The target was an orphan protein from Glaciecola.

Target sequence: MARKTALQTLLETHPNLVHSELCKVTSHVQREEDGWFVNTLLIVKSDVPFIFKRRKKYKNLESSVVNLTYYPEVKEIAGMEFETMKVVRIKVS

Starting nanobody, numbered sequentially along its chain: DVQLQESGGGLVQAGGSLRLSCAASGSIDSFLITGWWRQAPGKEREFVARIFRGGRTRLADSVKGRFTISIDSAENTLALQMNRLKPEDTAVYYCFASSPRRYWGQGTQVTVSS

Co-folded model of the target and the binder:
């Protein structure tokens, strides 16, 4: 019996997730916020940021090519709505 | 390169209905979010409705129960059904899509007369 990868299992259990491969990172900003490191990535051909949080500092991914699993999220801040992509899995290609 | 084109705007009496359509030059099913925003003269553009890939929808509180958003994959269009229209709904309505690259239509005027 072939064993499913963690990625295959994730996508099968969460059909609203999107998986994109070979995404070139043009910018990576990391900020500490309330005990978390919030990572914001800008991706070639994307107009919205990709965001993930970690308990520890994450390596700088600028100019790297990554594979991303994510879903769209709309945040409301001060009565304005902001589209982001919440990253649930990232792997350097 | 994706182009979005709205249609179906016009003049309607209060209490009436109107259906807006948005045609996409690429596959509408490829977008992660599609939706409608509107802008009345002298006001900021405001959210009206969105639909996520997978079918979940969200409508602004001011239009809940009156407006319905849908995708017709066979026609490759996004639609906004607007019922029980009020003069306050008068605005330019913009189609919006994200892939996550963002695209905006040029807008269609909806005018609701009392």

All structures and binding effects here were computed, and only experiments could confirm them.

## Step 1: Position 53

R53K, in the binder's CDR2 loop, was predicted to be beneficial. The starting nanobody had no reliable placement on the target, whereas this variant settled with its Lys53 against target Val18. Lysine keeps arginine's positive charge but has a smaller tip, which may have fitted more easily beside that hydrophobic residue. This variant became the current lead.

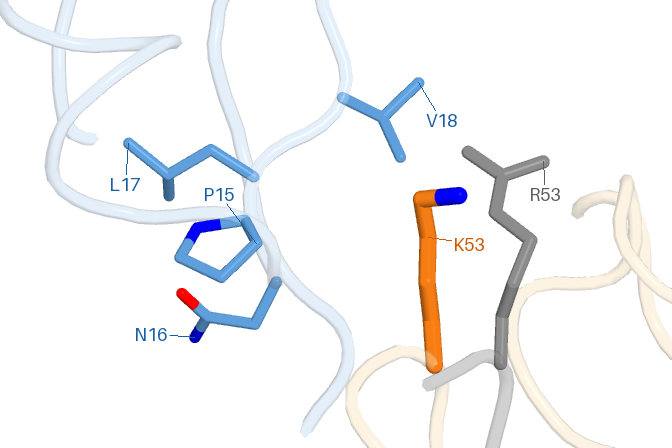
R53K beside target Pro15, Asn16, Leu17 and Val18, with the old side chain gray, the new one orange and target residues blue. Only one of the repeated predictions is pictured each time, with dashes for its possible hydrogen bonds; the discussion ignores those that don't recur across predictions.

## Step 2: Positions 56, 58 and 100

With R56Y+R58H+P100L, predicted affinity decreased. Neither binder arginine had a lasting contact, but Pro100 in CDR3 rested against target Val48, Phe50 and Met85 and shared a backbone hydrogen bond with target Asp47. The variant could not be placed reliably. Losing proline's rigid ring may have loosened the loop, although the other changes could also have contributed.

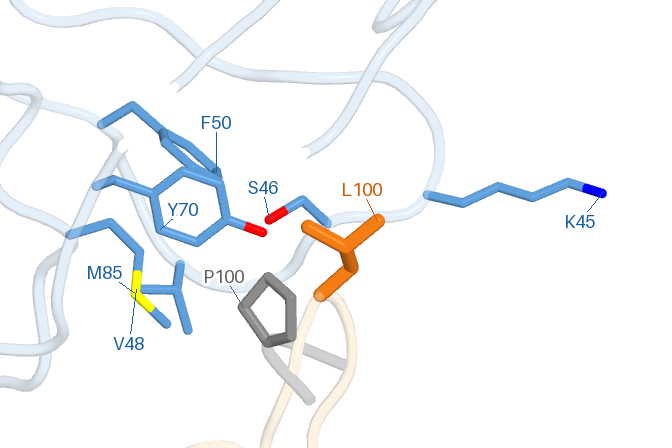
P100L among target Lys45, Ser46, Val48, Phe50, Tyr70 and Met85.

## Step 3: Positions 50, 52 and 58

The calculation strongly disfavored R50W+F52P+R58Q. In the current lead, Arg50 lay against target Val74 and formed a salt bridge with Glu81, while the binder's Phe52 covered target Pro72 and Val74. Tryptophan cannot supply that charge, and proline removes the aromatic ring while constraining the backbone. Either loss might explain why no clear binding mode remained.

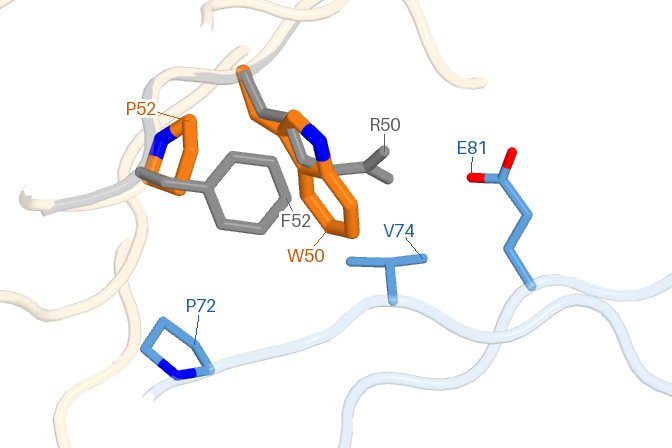
R50W+F52P overlaid on the earlier pose, with target Pro72, Val74 and Glu81.

## Step 4: Positions 33, 58 and 100

I33L+R58F+P100W was expected to reduce affinity sharply. Ile33, in the binder's CDR1, had contacted target Pro72 and Glu83, and leucine would present a differently branched shape there. Tryptophan also demanded much more room than the binder's Pro100 had occupied. Crowding was plausible, but without a dependable complex no single change could be blamed.

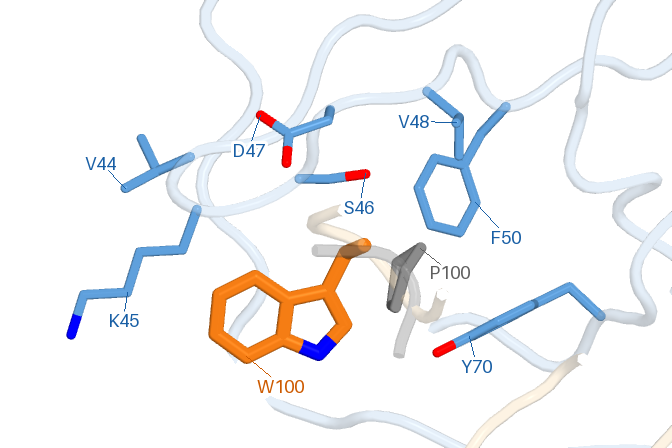
P100W superimposed on the earlier pose, with target Val44 through Val48, Phe50 and Tyr70.

## Step 5: Positions 56, 58 and 100

R56T+R58L+P100R was far inferior by the score. It removed two binder arginines that had no stable partners and put a new one in place of Pro100. The nanobody's position became uncertain, perhaps because a long, charged side chain was a poor match for the hydrophobic target residues Val48, Phe50 and Met85.

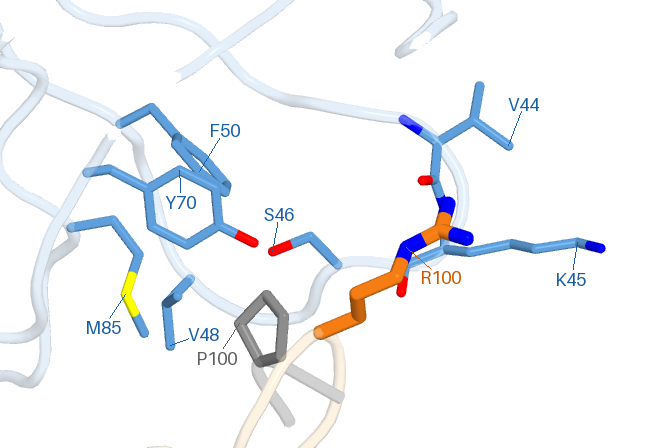
P100R overlaid on the earlier pose, near target Lys45, Val48, Phe50, Tyr70 and Met85.

## Step 6: Position 54

The single change G54S was predicted to be deleterious. Binder Gly54 had made no persistent contact, so lost contacts did not explain why the serine variant lacked a convincing placement. Glycine permits backbone angles that other residues resist, and CDR2 may have relied on that freedom in this design.

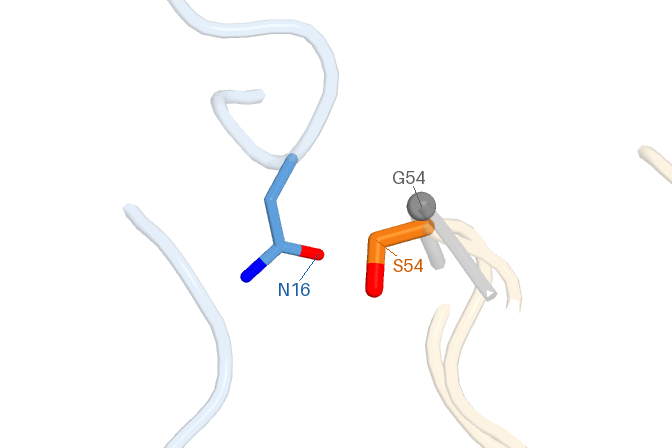
G54S beside target Asn16.

## Step 7: Position 100

Predicted affinity decreased steeply with P100I. Isoleucine seemed chemically suited to target Val48, Phe50 and Met85, where the binder's proline had sat, yet no trustworthy complex emerged. Since this change came alone, it suggested that hydrophobicity could not replace proline's shape or rigidity in the current lead.

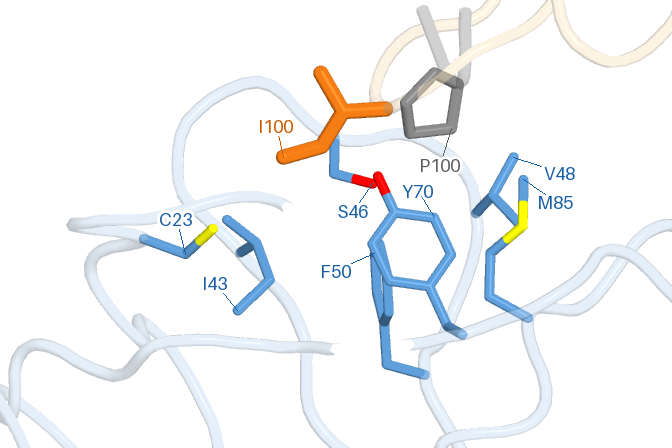
P100I among target Cys23, Ile43, Ser46, Val48, Phe50, Tyr70 and Met85.

## Step 8: Position 100

P100V was disfavored by the calculation, though less severely than isoleucine. Valine is closer to proline in size and may have disturbed the fit against target Val48, Phe50 and Met85 less. It still lacks the ring that restrains the backbone, and its binding mode was unresolved. The current lead continued to carry only R53K.

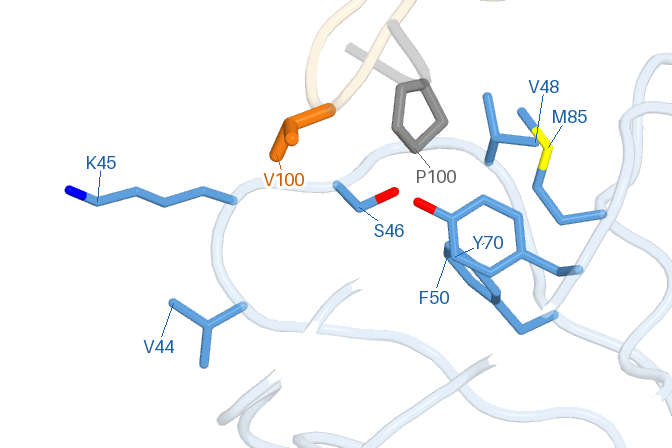
P100V near target Val44, Lys45, Ser46, Val48, Phe50, Tyr70 and Met85.

## Step 9: Positions 32, 58 and 100

L32A+R58H+P100I was expected to enhance affinity and became the current lead. Binder Ala32 kept leucine's contacts with target Pro72 and Met85 but let go of Val18. The binder's His58, like the arginine before it, had no regular partner.

Binder Ile100 retained proline's contact with target Phe50, but traded Val48 and Met85 for Ser20 and Cys23, and its backbone hydrogen bond went to target Ser46 instead of Asp47. Elsewhere, binder Lys53 reached target Asn16 and binder Arg101 met target Lys45, while binder Arg102 lost its hold on target Asp47.

The isoleucine that had been so costly alone was thus accommodated in company. Shrinking the binder's residue 32 may have let the loops settle differently, although its effect was not separated from that of R58H.

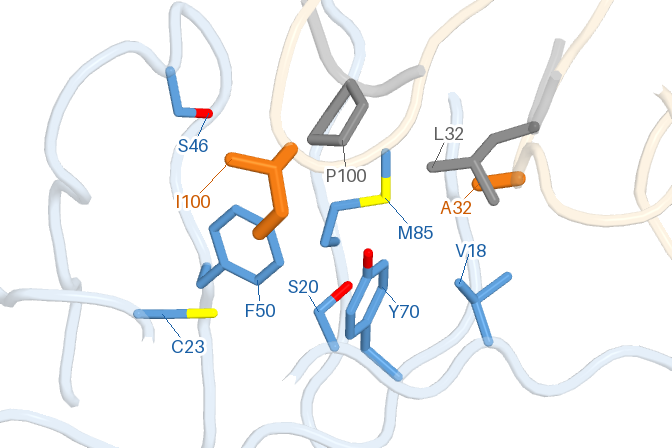
L32A+P100I with target Val18, Ser20, Cys23, Ser46, Phe50, Tyr70 and Met85.

## Step 10: Positions 52, 101 and 102

F52Y+R101Y+R102E was predicted to be highly deleterious. Binder Arg102 had formed a salt bridge with target Glu83, so glutamate probably turned attraction into repulsion. The tyrosines also added a hydroxyl near target Pro72 and Val74 and replaced the arginine lying along target Lys45. The variant had no credible placement in which to separate these effects.

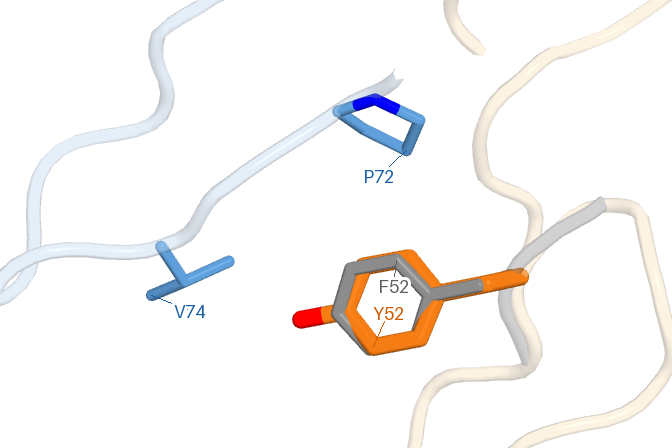
F52Y superimposed on the earlier pose, beside target Pro72 and Val74.

## Step 11: Position 54

G54S, now made in the updated lead, was inferior by the score. Binder Gly54 had grazed target Pro15 and Asn16, and serine only brushed Asn16. Target Glu83 gained a salt bridge from binder Arg50 but lost a hydrogen bond from binder Ser98, while binder Ile100 reached target Tyr70. These mixed shifts did not clearly explain the decline, and glycine stayed.

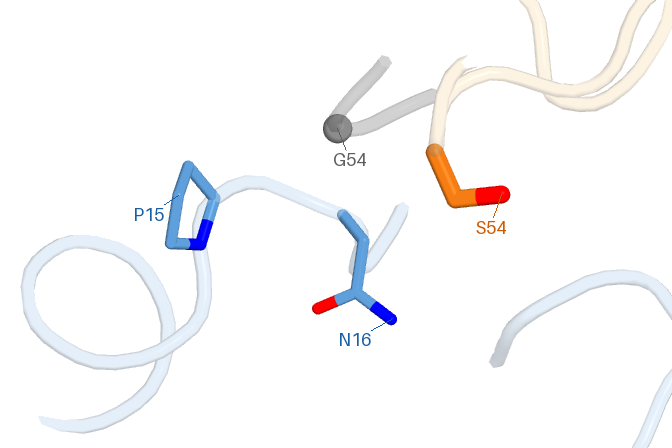
G54S next to target Pro15 and Asn16.

## Step 12: Positions 32, 56 and 100

A32V+R56T+I100L brought a large decrease in predicted affinity. Valine added bulk where binder Ala32 met target Pro72 and Met85, and leucine moved the branch point of the side chain fitted against target Ser20, Cys23 and Phe50. Binder Arg56 had only skimmed target Pro72. No well-defined complex remained, possibly because the two hydrophobic positions needed quite specific shapes.

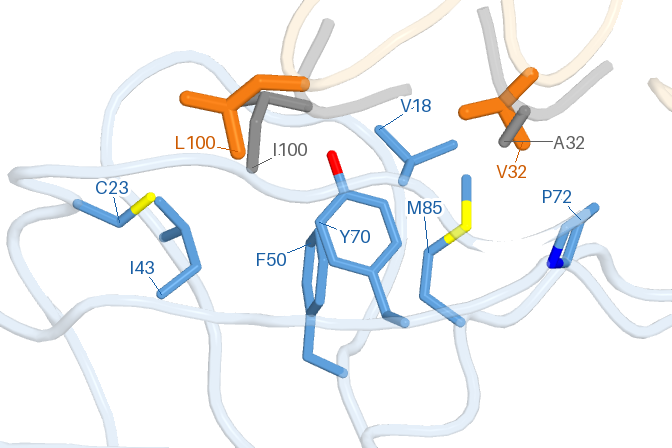
A32V+I100L with target Val18, Cys23, Ile43, Phe50, Tyr70, Pro72 and Met85.

## Step 13: Positions 32, 50, 54 and 102

A32V+R50H+G54A+R102Y was heavily disfavored by the calculation. Binder Arg50 and Arg102 had paired with target Glu81 and Glu83, respectively, and neither tyrosine nor a mostly neutral histidine would reproduce those salt bridges. The binder's small Ala32 and Gly54 also grew. Lost charge, added bulk or both could have left the nanobody without a settled position.

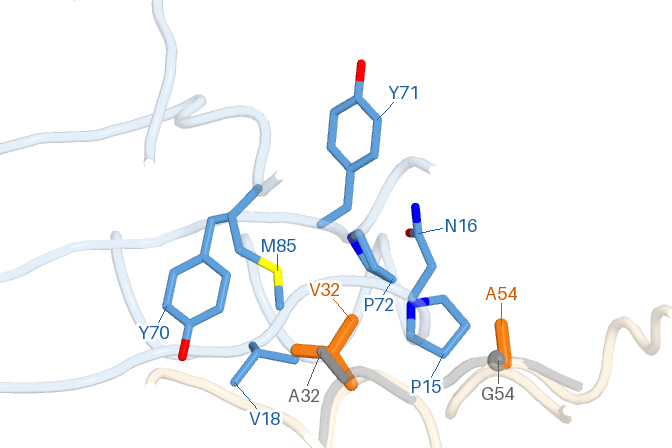
A32V+G54A overlaid on the earlier pose, near target Pro15, Asn16, Val18, Tyr70, Pro72 and Met85.

## Step 14: Positions 54, 96, 101 and 102

G54M+F96H+R101K+R102Y was expected to reduce affinity greatly. Methionine put a long side chain where binder Gly54 approached target Pro15 and Asn16, and tyrosine again removed the salt bridge from binder Arg102 to target Glu83. The other changes looked milder, since binder Phe96 had only a glancing contact with Glu83 and R101K preserved charge. With the binding geometry uncertain, however, none could be cleared.

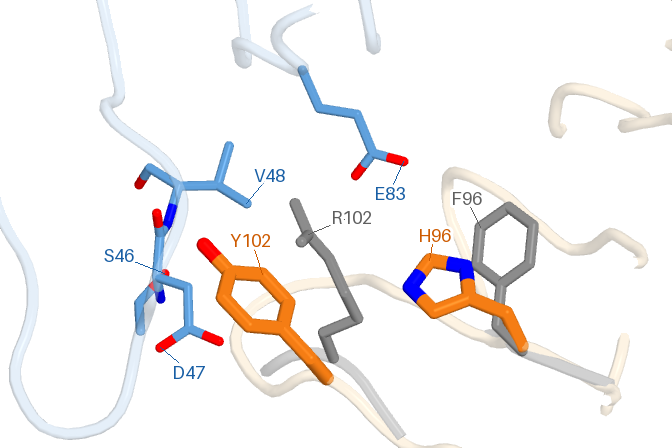
F96H+R102Y superimposed on the earlier pose, with target Ser46, Asp47, Val48 and Glu83.

## Step 15: Positions 29, 30, 54 and 56

With D29S+S30R+G54S+R56T, predicted affinity increased greatly, and all four changes entered the current lead. Locally, little happened. Binder residue 29 still had no stable contact, and residue 30 still just brushed target Val18. Binder Ser54 now sat against target Asn16, while Thr56 gave up arginine's faint contact with target Pro72.

Farther away, binder Ile33 gained target Met85, and binder Arg50 lay against target Glu83 and formed a salt bridge with it. Binder Lys53 left target Val18, and binder Ser98 lost its hydrogen bond to Glu83.

Serine at position 54 had twice been disfavored alone, so the gain could not simply be assigned to it. A more positive CDR1 may have suited this site's acidic residues, but the contacts did not establish why the improvement was so large.

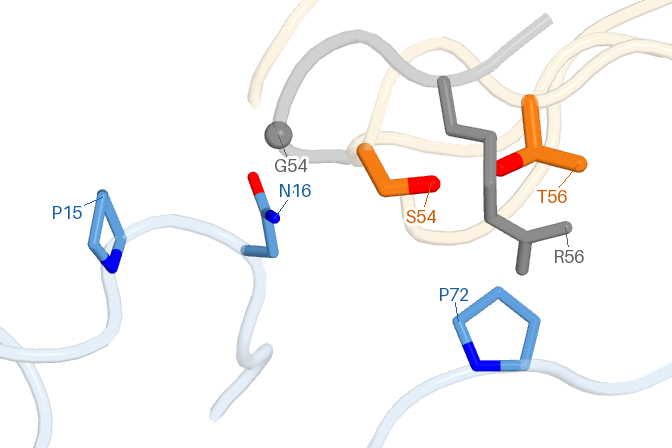
G54S+R56T beside target Pro15, Asn16 and Pro72.

## Step 16: Position 32

A32F was predicted to be strongly deleterious. Binder Ala32 had met target Pro72 and Met85 with a side chain of just one methyl group, and the phenylalanine variant could not be positioned with any certainty. Its ring probably needed more space than this arrangement offered, consistent with the earlier combinations containing A32V.

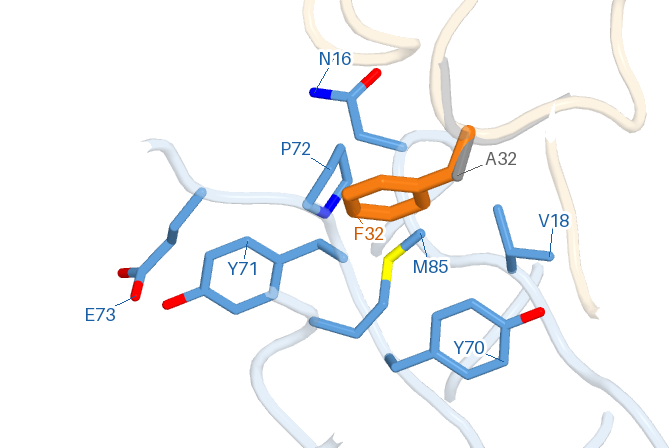
A32F overlaid on the earlier pose, among target Asn16, Val18, Tyr70 through Glu73 and Met85.

## Step 17: Position 100

By the score, I100F was far inferior to the current lead. Binder Ile100 had nestled among target Ser20, Cys23, Ile43, Phe50 and Tyr70, with a backbone hydrogen bond to Ser46. Phenylalanine kept the hydrophobic character but yielded no reliable complex, suggesting that a broad, flat ring could not substitute for the compact, branched side chain.

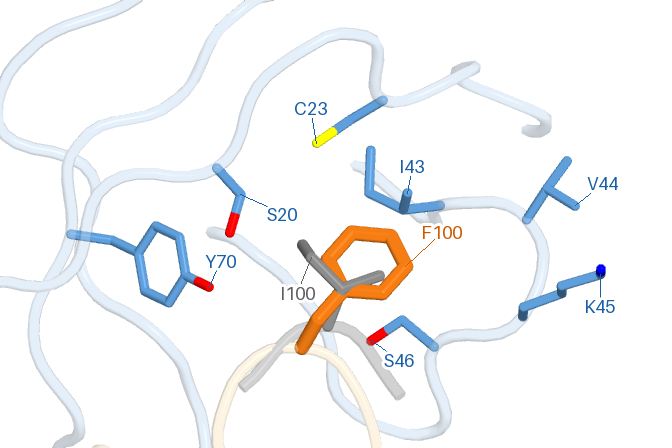
I100F among target Ser20, Cys23, Ile43 through Ser46 and Tyr70.

## The resulting design

The best design came from step 15 and was predicted to bind far better than the start, with a confidently modelled interface. It carried D29S+S30R+L32A+R53K+G54S+R56T+R58H+P100I.

Final sequence: DVQLQESGGGLVQAGGSLRLSCAASGSISRFAITGWWRQAPGKEREFVARIFKSGTTHLADSVKGRFTISIDSAENTLALQMNRLKPEDTAVYYCFASSIRRYWGQGTQVTVSS

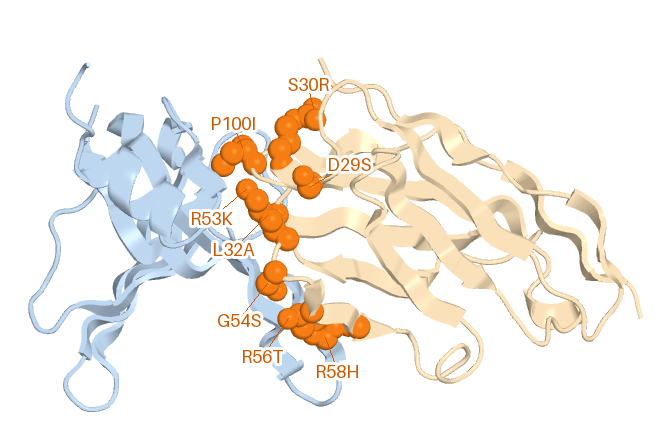
The final complex, with the target pale blue, the binder pale orange and side chains that differ from the start as orange spheres.

The predictions favored a binder with closely fitted hydrophobic contacts. Its Ile100 occupied the patch around target Cys23, Ile43, Phe50 and Tyr70, its small Ala32 and neighboring Ile33 met target Pro72 and Met85, and its aromatic Phe52 covered target Pro72 through Val74. Around these, positive side chains matched the target's acids: binder Arg50 paired with Glu81 and Glu83, and binder Arg102 with Asp47 and Glu83 in the final model.

Lysine was favored over arginine at binder position 53, where it ended up against target Asn16 and hydrogen-bonded to the backbone of Leu17. Binder Ser54 and His58 added contacts with target Asn16 and Val74, respectively.

The calculations argued against aromatic bulk at binder positions 32 and 100, and against combinations that removed Arg50 or Arg102. They favored Ile100 and Ser54 only alongside other changes, so those residues are best carried forward with the partners that accompanied them.